# Designing a nanobody against a DUF3168 protein

The target is a DUF3168 domain-containing protein from a Methylobacteriaceae bacterium.

Target sequence: MIVDDATLDWLAALRAHLVADAALASIVGTDPASGAVKIFNRPPAHTALPYISFGDTAQRAFSTSDSYGQEILVDVHCWAMRQSDGNQSSATGTARQMMARVEAVVHMQPDLSGDRPALTIAGRNLLLAQVVERSQLVLDPDGETNHGYLRIAALIGHG

Starting nanobody, numbered sequentially along the chain: QVQLVESGGGLAQAGGSLRLSCAASGRTDSINSMAWFRQPPGKEREFVAAGFFALGKLYYADSVKGRFTISRDNAKNTVYLQMNSLKPEDTAVYYCAASLKYTVAFEERYNYWGQGTQVTVSS

Backbone model:
């Protein structure tokens, strides 16, 4: 079965939702040239750490009793300087904080104050979004960059 | 820490029915998706059906929609696949699978697998 692939709509909605989170925006900061929060589909050349970028995607269709939908996987990559991690005895810190906050934001539960908007996709029926995998943190060959990713699954219904 | 055991496979005539069972044991309280996959002879394993039973949501491959029904007996920790209107193309080894996450068709997201049960549908 072929469905109208929602991957680009999901990426746009996920990015907008992450950008809107004040705690995550404070952690990643803004690009001084553009003023944009450093959460990118494709980061500009020479983007200063920390930042978030999107990676690999995958899509599969499914049916329900009376309709159909799709399951989409997206990798969200978190990049941070090792020195900003604050803990010299472990490979954790800012990159771990970014990953933890992205996971918290992806949960579809609004907070009790109503300050966190629900994650939605314009023109689509988002049924569920969930972190399904967390990578280990890896120190890049430059010795200065901690890197990890989250794999996030979305279930999107027809309509 | 979760064990899955399939049963109920066998030989059926085209147009017939079979009911597969998957008994789950161990630490099943963390399971969010239960599914059936099948591997036809000489082909890759493919998605058949999945259930998020805590949420009452059921999902199917388009090829089995309307013919197969996934269900669960909560009291027995047992998931079923009712297969009606069987076709020779349904011949495969059927695997029960379970995931700690809500997932549907991506087999690499399933953490636990049974050993499989053979279903053969003669023309």
């Amino acid at each position: 079965m072929i469905v109208d692939d929602a991957t680009l709509d999901w990426l746009a909605a996920l990015r907008a939702h992450l950008v809107a989170d004040a705690a995550l925006a404070s952690i990643v900061g803004t690009d001084p040239a553009s003023g944009a929060v450093k959460i990118f589909n494709r980061p500009p050349a020479h983007t200063a750490l920390p930042y978030i970028s999107f990676g690999d995607t995958a899509q599969r269709a499914f049916s329900t009793s009376d309709s159909y939908g799709q399951e989409i996987l997206v990798d969200v990559h978190c990049w941070a300087m090792r020195q900003s991690d604050g803990n010299q005895s472990s490979a954790t810190g800012t990159a771990r904080q970014m990953m933890a906050r992205v996971e918290a934001v992806v949960h579809m539960q609004p907070d009790l104050s109503g300050d966190r908007p629900a994650l939605t996709i314009a023109g689509r029926n988002l049924l569920l979004a969930q972190v399904v995998e967390r990578s280990q943190l890896v120190l890049d060959p430059d010795g200065e960059t901690n890197h990890g990713y989250l794999r996030i699954a979305a279930l999107i219904g027809h309509g | 820490q979760v064990q899955l055991v399939e049963s109920g496979g066998g030989l059926a005539q085209a147009g017939g029915s079979l009911r597969l069972s998957c008994a789950a044991s161990g630490r099943t309280d963390s399971i969010n998706s239960m599914a059936w996959f099948r591997q036809p002879p000489g082909k890759e394993r493919e998605f058949v059906a999945a259930g998020f039973f805590a949420l009452g949501k059921l999902y199917y491959a388009d090829s089995v929609k309307g013919r197969f029904t996934i269900s669960r007996d909560n009291a027995k920790n047992t998931v079923y696949l009712q297969m009606n209107s069987l076709k020779p193309e349904d011949t495969a080894v059927y695997y029960c699978a379970a995931s700690l996450k809500y997932t549907v068709a991506f087999e690499e997201r399933y953490n636990y697998w049974g050993q499989g049960t053979q279903v053969t549908v003669s023309s």

All structures and effects on binding here are computed rather than measured, and they may be mistaken.

## Aromatic residues of CDR2 and CDR3

What does Y59K+F106Y do to the starting nanobody?

Predicted affinity falls sharply, so the starting design remains the current lead. In that design, binder Tyr59 in CDR2 rests on target Phe62 and Thr64, while binder Phe106 in CDR3 covers the target's strand residues Ala58, Gln59, Arg60, Glu71 and Leu73. The variant cannot be placed reliably on the target, and either the added charge or the added hydroxyl could be responsible.

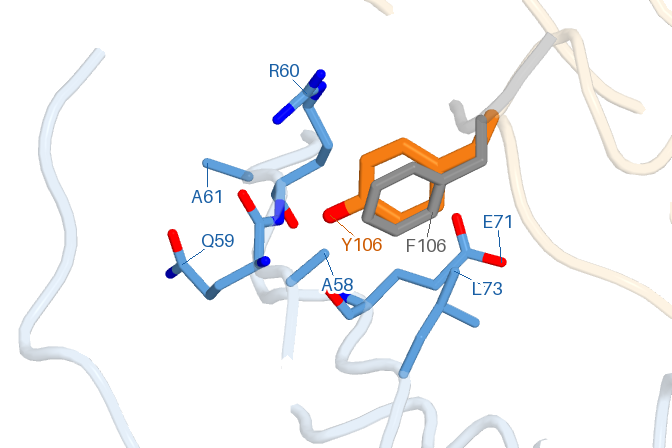
F106Y is overlaid on the earlier pose near Arg60, Glu71 and Leu73, with the old side chain gray, the new one orange and target residues blue. Only one of the repeated predictions is pictured each time, with dashes for its possible hydrogen bonds; a bond that most other predictions lack is treated as absent in the text.

How does Y59H+Y102L fare?

It is computed to be highly unfavorable and is dropped. Binder Tyr102 in CDR3 lies against target Leu128 and forms a backbone hydrogen bond with target Gln130. Shrinking both tyrosines may cost packing, but there is no dependable model of the new complex to check.

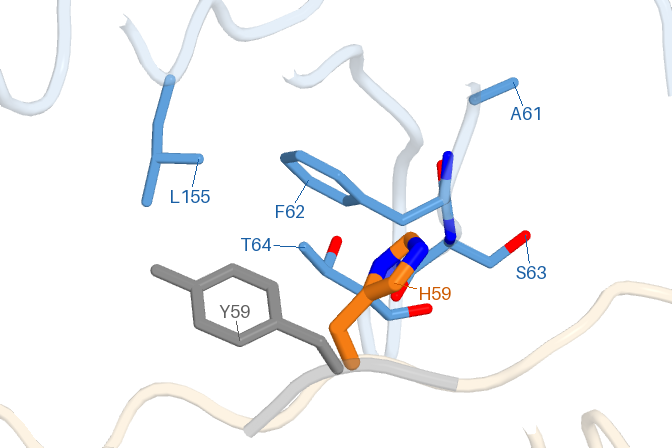
Y59H is superimposed on the earlier pose beside target Phe62, Thr64 and Leu155.

What follows from Y59R+F106I?

This pair is predicted to diminish binding greatly and is not kept. A flexible cation and a branched aliphatic group replace flat rings, and the binding mode becomes uncertain. Each mutation of binder Tyr59 has come with another change, so its own importance is unresolved.

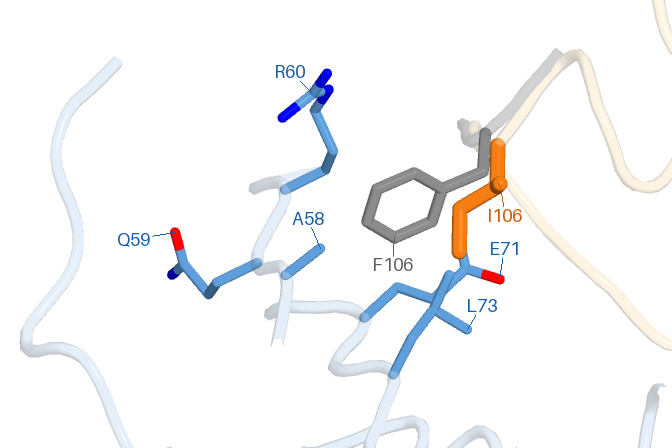
F106I is laid onto the earlier pose near target Arg60, Glu71 and Leu73.

## The flanks of CDR3

What is the effect of N111D?

Predicted affinity is essentially unchanged, and the current lead keeps Asn111. Neither asparagine nor aspartate holds a lasting contact with the target, which probably explains why the charge matters little. Binder Leu55 gains a contact with target Pro110, without evident benefit.

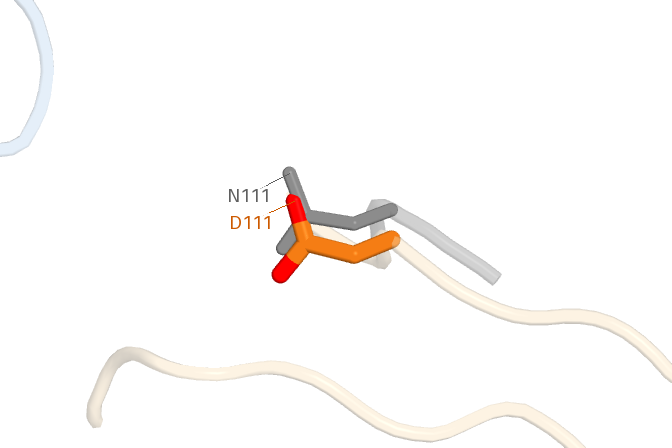
N111D is shown with no target residue close enough to draw.

How does K101V+R109Y compare with the current lead?

It is far superior by the score and becomes the current lead. Binder Arg109 touched target Val132 and formed a salt bridge with Glu133, but sat near the target's like-charged Arg151. Tyr109 packs against all of these and target Leu73, hydrogen bonding to Glu133 and Arg151. Binder Val101 keeps the lysine's contact with target Val132 and gives up Gln130. Less charge repulsion and fuller packing are plausible reasons, though the mutations cannot be credited separately.

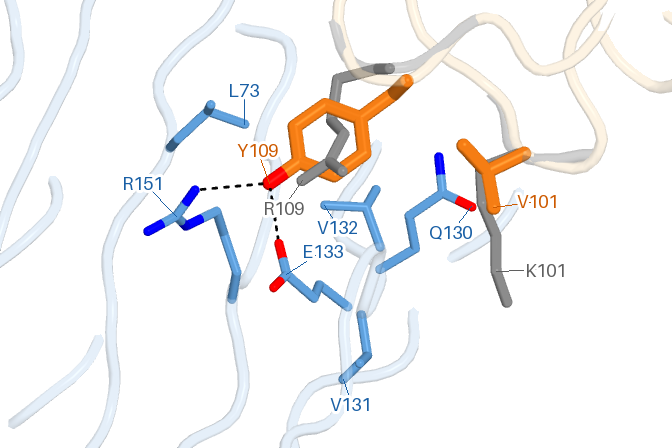
K101V+R109Y appears with target Leu73, Val132, Glu133 and Arg151.

## The middle of CDR3 and its surroundings

What happens with F106D?

Predicted affinity drops steeply, and Phe106 stays. No trustworthy placement emerges for the variant. Aspartate removes the broad ring lying across the target strands and would put a negative charge near target Glu71, both likely costs.

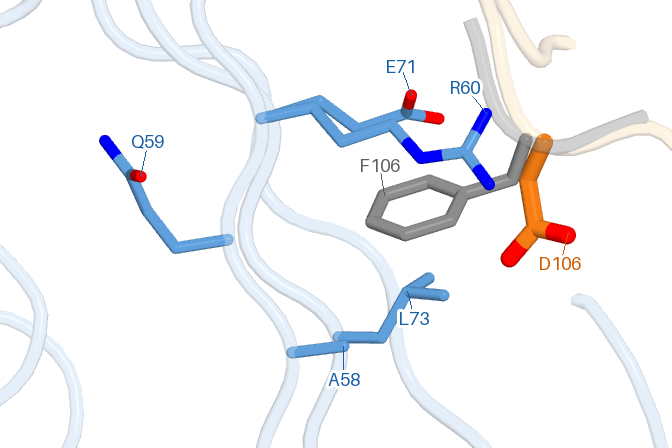
F106D is shown among target Ala58, Gln59, Arg60, Glu71 and Leu73.

Where does L58V+F106Y stand?

It is much inferior by the score and is set aside. Binder position 58 in CDR2 only grazes target Ser63 and Thr64, as either leucine or valine. Binder Tyr106 retains most of the phenylalanine's packing and hydrogen bonds to the backbone of target Gln59. These contacts do not explain so large a loss. Burying the hydroxyl may be costly, but an effect of L58V cannot be excluded.

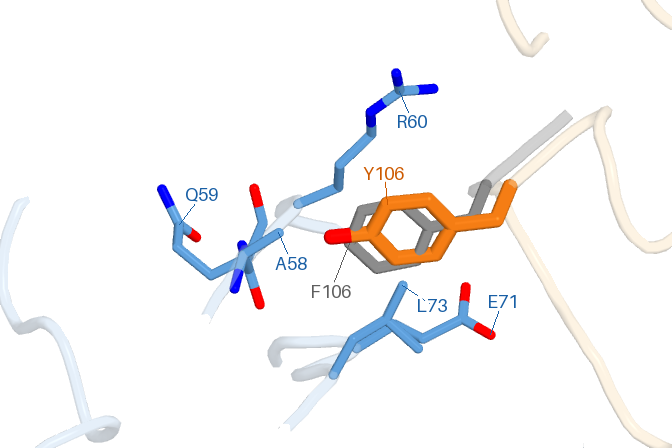
F106Y is drawn beside target Gln59, Arg60, Glu71 and Leu73.

What comes of A105Y+F106Y?

The combination is computed to be strongly unfavorable, leaving the current lead in place. Binder Ala105 sits against target Arg60, with its backbone hydrogen bonded to Arg60 and Glu71. So close an approach may leave no room for tyrosine, although the variant's contacts are too uncertain to read and F106Y could also contribute.

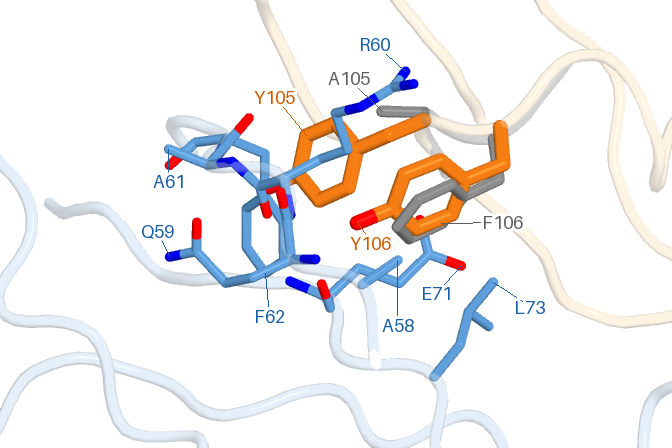
A105Y+F106Y is overlaid on the earlier pose near target Arg60, Phe62 and Glu71.

How does the design respond to T103I?

Predicted affinity rises, and Ile103 joins the current lead. Binder Thr103 hydrogen bonded to target Glu71, whereas isoleucine packs against that residue. Next door, binder Val104 gains packing with target Glu71 and loses it with Phe62. Glutamate has a nonpolar stem as well as a charged tip, and covering it may be worth more here than the threonine's hydrogen bond.

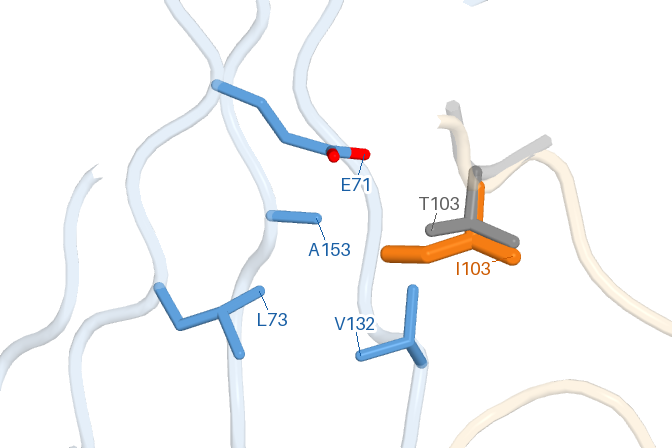
T103I appears with target Glu71, Leu73, Val132 and Ala153.

What does Y102S do?

It is predicted to diminish binding severely, so Tyr102 is retained. Serine preserves the backbone hydrogen bond to target Gln130 but loses the ring's packing against Leu128 and Gln130. Binder Val104 also trades target Leu155 for Phe62. Because the backbone bond survives, the loss points to the value of the large side chain.

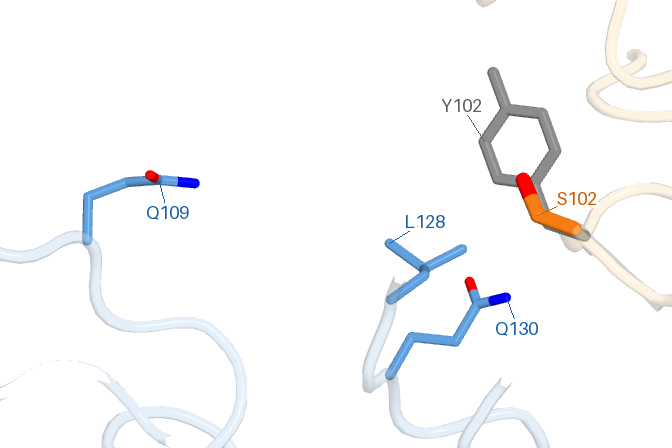
Y102S is shown near target Gln109, Leu128 and Gln130.

And how does Y102I+F106V turn out?

The variant is far inferior by the score and is discarded. Both binder rings give way to beta-branched side chains, and no reliable complex is predicted. Hydrophobicity alone seems insufficient at one or both sites, perhaps because these residues lack a ring's reach and flat face.

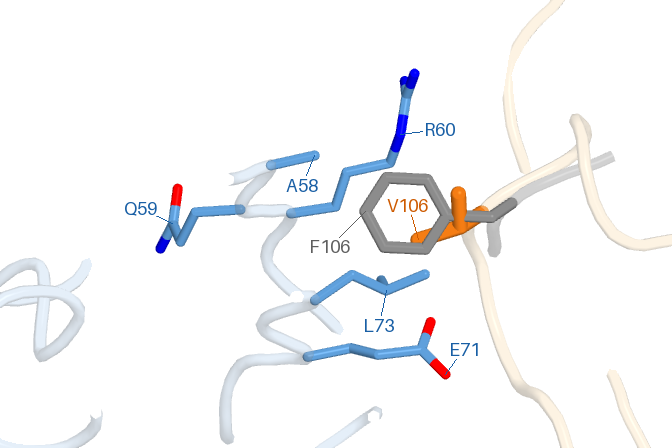
F106V is drawn with target Ala58, Arg60, Glu71 and Leu73.

## CDR3 positions 105 and 109

What is the result of A105G+Y109L?

The pair is predicted to boost binding, and both mutations enter the current lead. Binder Gly105 loses alanine's packing with target Arg60 but keeps the backbone hydrogen bonds to Arg60 and Glu71. Binder Leu109 still touches target Leu73, Val132 and Glu133, without tyrosine's hydrogen bonds or its contact with Arg151. Binder Tyr102 now also reaches Met108 in a target loop. Glycine may help CDR3 settle, or leucine may suit the nonpolar patch better; their shares are unknown.

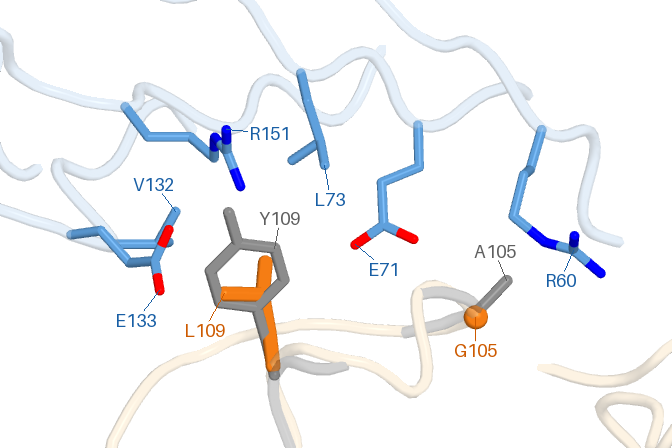
A105G+Y109L appears with target Arg60, Glu71, Leu73, Val132 and Glu133.

How does G105P+L109E perform?

Predicted affinity plunges, and neither mutation is kept. With no credible bound arrangement, the reasons are conjecture. Proline restricts the backbone and removes its amide hydrogen where the binder bonds to the target, while glutamate would bring a negative charge close to target Glu133.

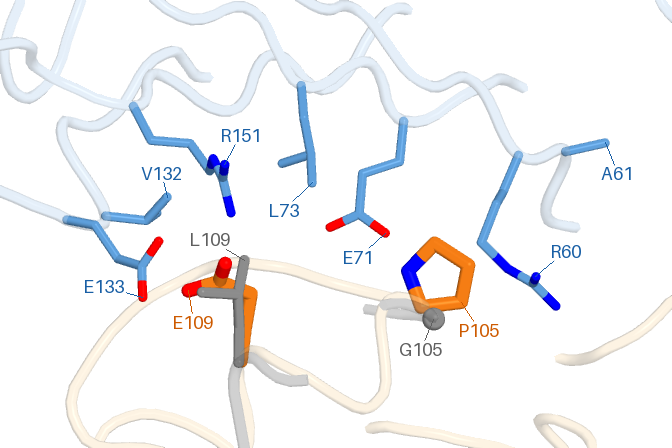
G105P+L109E is superimposed on the earlier pose near target Arg60, Glu71 and Glu133.

What about G105A+L109R, which restores the starting residues at these positions?

This is computed to be very unfavorable, and the current lead stands. Binder Ala105 touches target Arg60 again but lacks the backbone bond to it. Binder Arg109 recovers the salt bridge with target Glu133, yet lies near Arg151 and loses leucine's packing. The contact between binder Tyr102 and target Met108 also disappears. The salt bridge apparently cannot offset these combined costs.

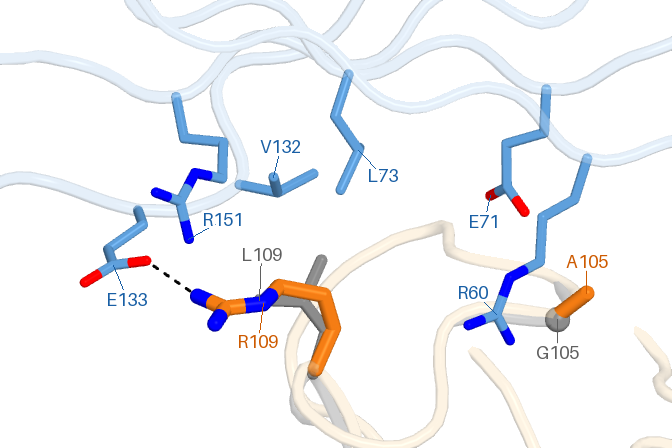
G105A+L109R is shown with target Arg60, Glu71, Glu133 and Arg151.

## Rings facing the target strands

What does F106L change?

Predicted affinity falls a long way, so Phe106 remains. Leucine still meets target Arg60, Glu71 and Leu73 and adds a backbone hydrogen bond to Glu71, but no longer reaches Ala58 or Gln59. Binder Asp62 also loses touch with target Met1. This single mutation suggests that the full span of the phenyl ring matters.

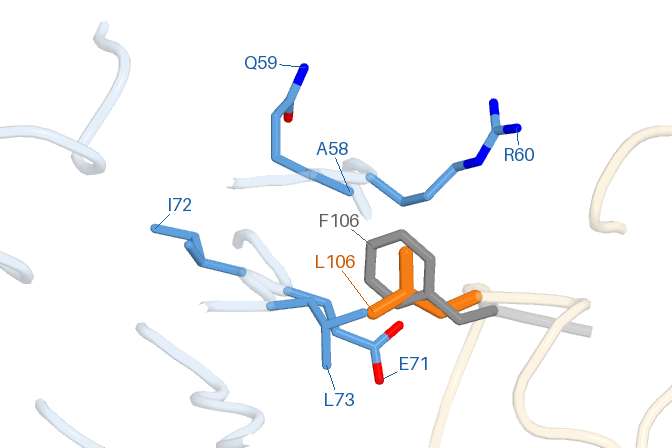
F106L is drawn among target Ala58, Gln59, Arg60, Glu71 and Leu73.

How does Y102F compare?

It is about level by the score, and the current lead keeps Tyr102. Phenylalanine makes the same contacts with target Met108, Leu128 and Gln130, including the backbone hydrogen bond. Taken with Y102S, this implies that the ring does the work and the hydroxyl is dispensable.

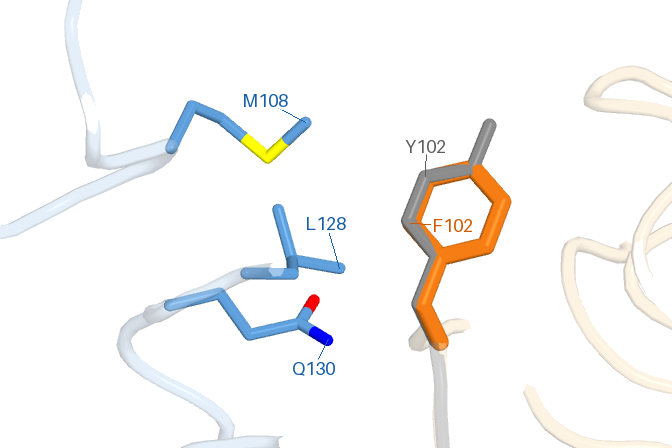
Y102F appears beside target Met108, Leu128 and Gln130.

What is the outcome of F52R in CDR2?

It is computed to be unfavorable and is not adopted. Binder Phe52 leans on target Leu155, whereas arginine only brushes Leu128 and Leu155. Binder Tyr102 also loses its contact with target Met108. A charged group is probably a poor match for this leucine surface.

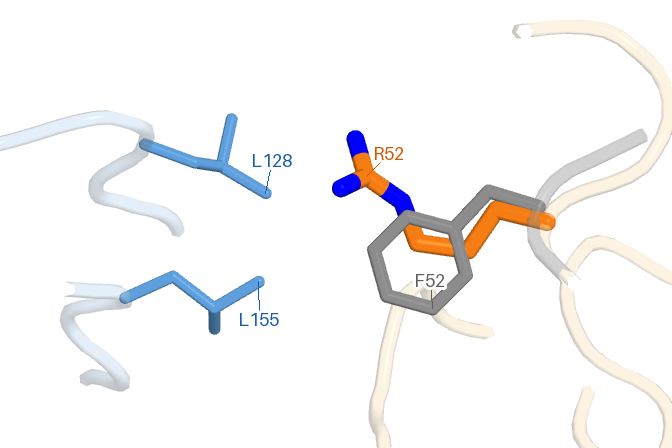
F52R is shown near target Leu128 and Leu155.

## The whole interface

The best design overall carries K101V+T103I+A105G+R109L, and its predicted affinity is far above that of the start.

Final sequence: QVQLVESGGGLAQAGGSLRLSCAASGRTDSINSMAWFRQPPGKEREFVAAGFFALGKLYYADSVKGRFTISRDNAKNTVYLQMNSLKPEDTAVYYCAASLVYIVGFEELYNYWGQGTQVTVSS

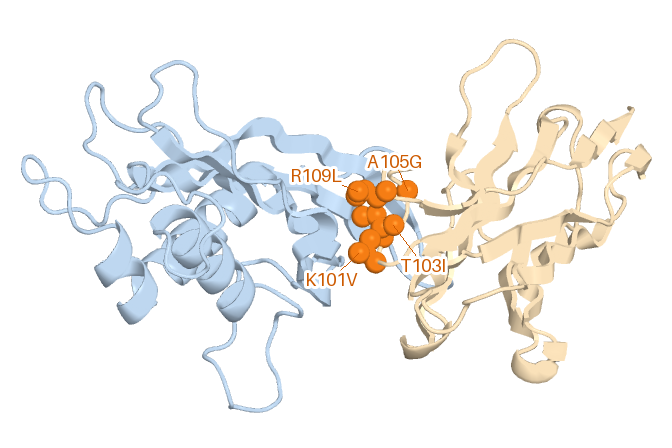
The final complex shows the target in pale blue and the binder in pale orange, with side chains that differ from the start as orange spheres.

The predictions favor a largely nonpolar CDR3 laid across the target's strands and secured by backbone hydrogen bonds. Single mutations give the clearest evidence: the binder does best with phenylalanine at 106 spanning target Ala58 to Arg60, Glu71 and Leu73, and with tyrosine or phenylalanine at 102 against target Met108, Leu128 and Gln130. Isoleucine is preferred to threonine at binder position 103, and phenylalanine to arginine at 52.

Paired mutations support, less directly, binder Val101 beside target Val132, a minimal residue such as Gly105 where the binder backbone meets target Arg60 and Glu71, and an uncharged packing residue such as Leu109 over target Leu73 and Val132. Outside CDR3, the final model retains binder Tyr59 against target Phe62, Thr64 and Leu155. The binder's framework residues Tyr60 and Lys65 hydrogen bond to the target backbone in the stretch from Ser63 to Ser67, though their contribution is untested.

The predictions argue against shrinking the rings at binder positions 102 and 106 or placing the tested charges at 52 and 106. Variants that introduce a charge at 109, tyrosine or proline at 105, tyrosine at 106, or a replacement for Tyr59 also fare poorly, always alongside another mutation. On this surface, the computed results tend to favor well-fitted packing over an extra side-chain hydrogen bond or salt bridge.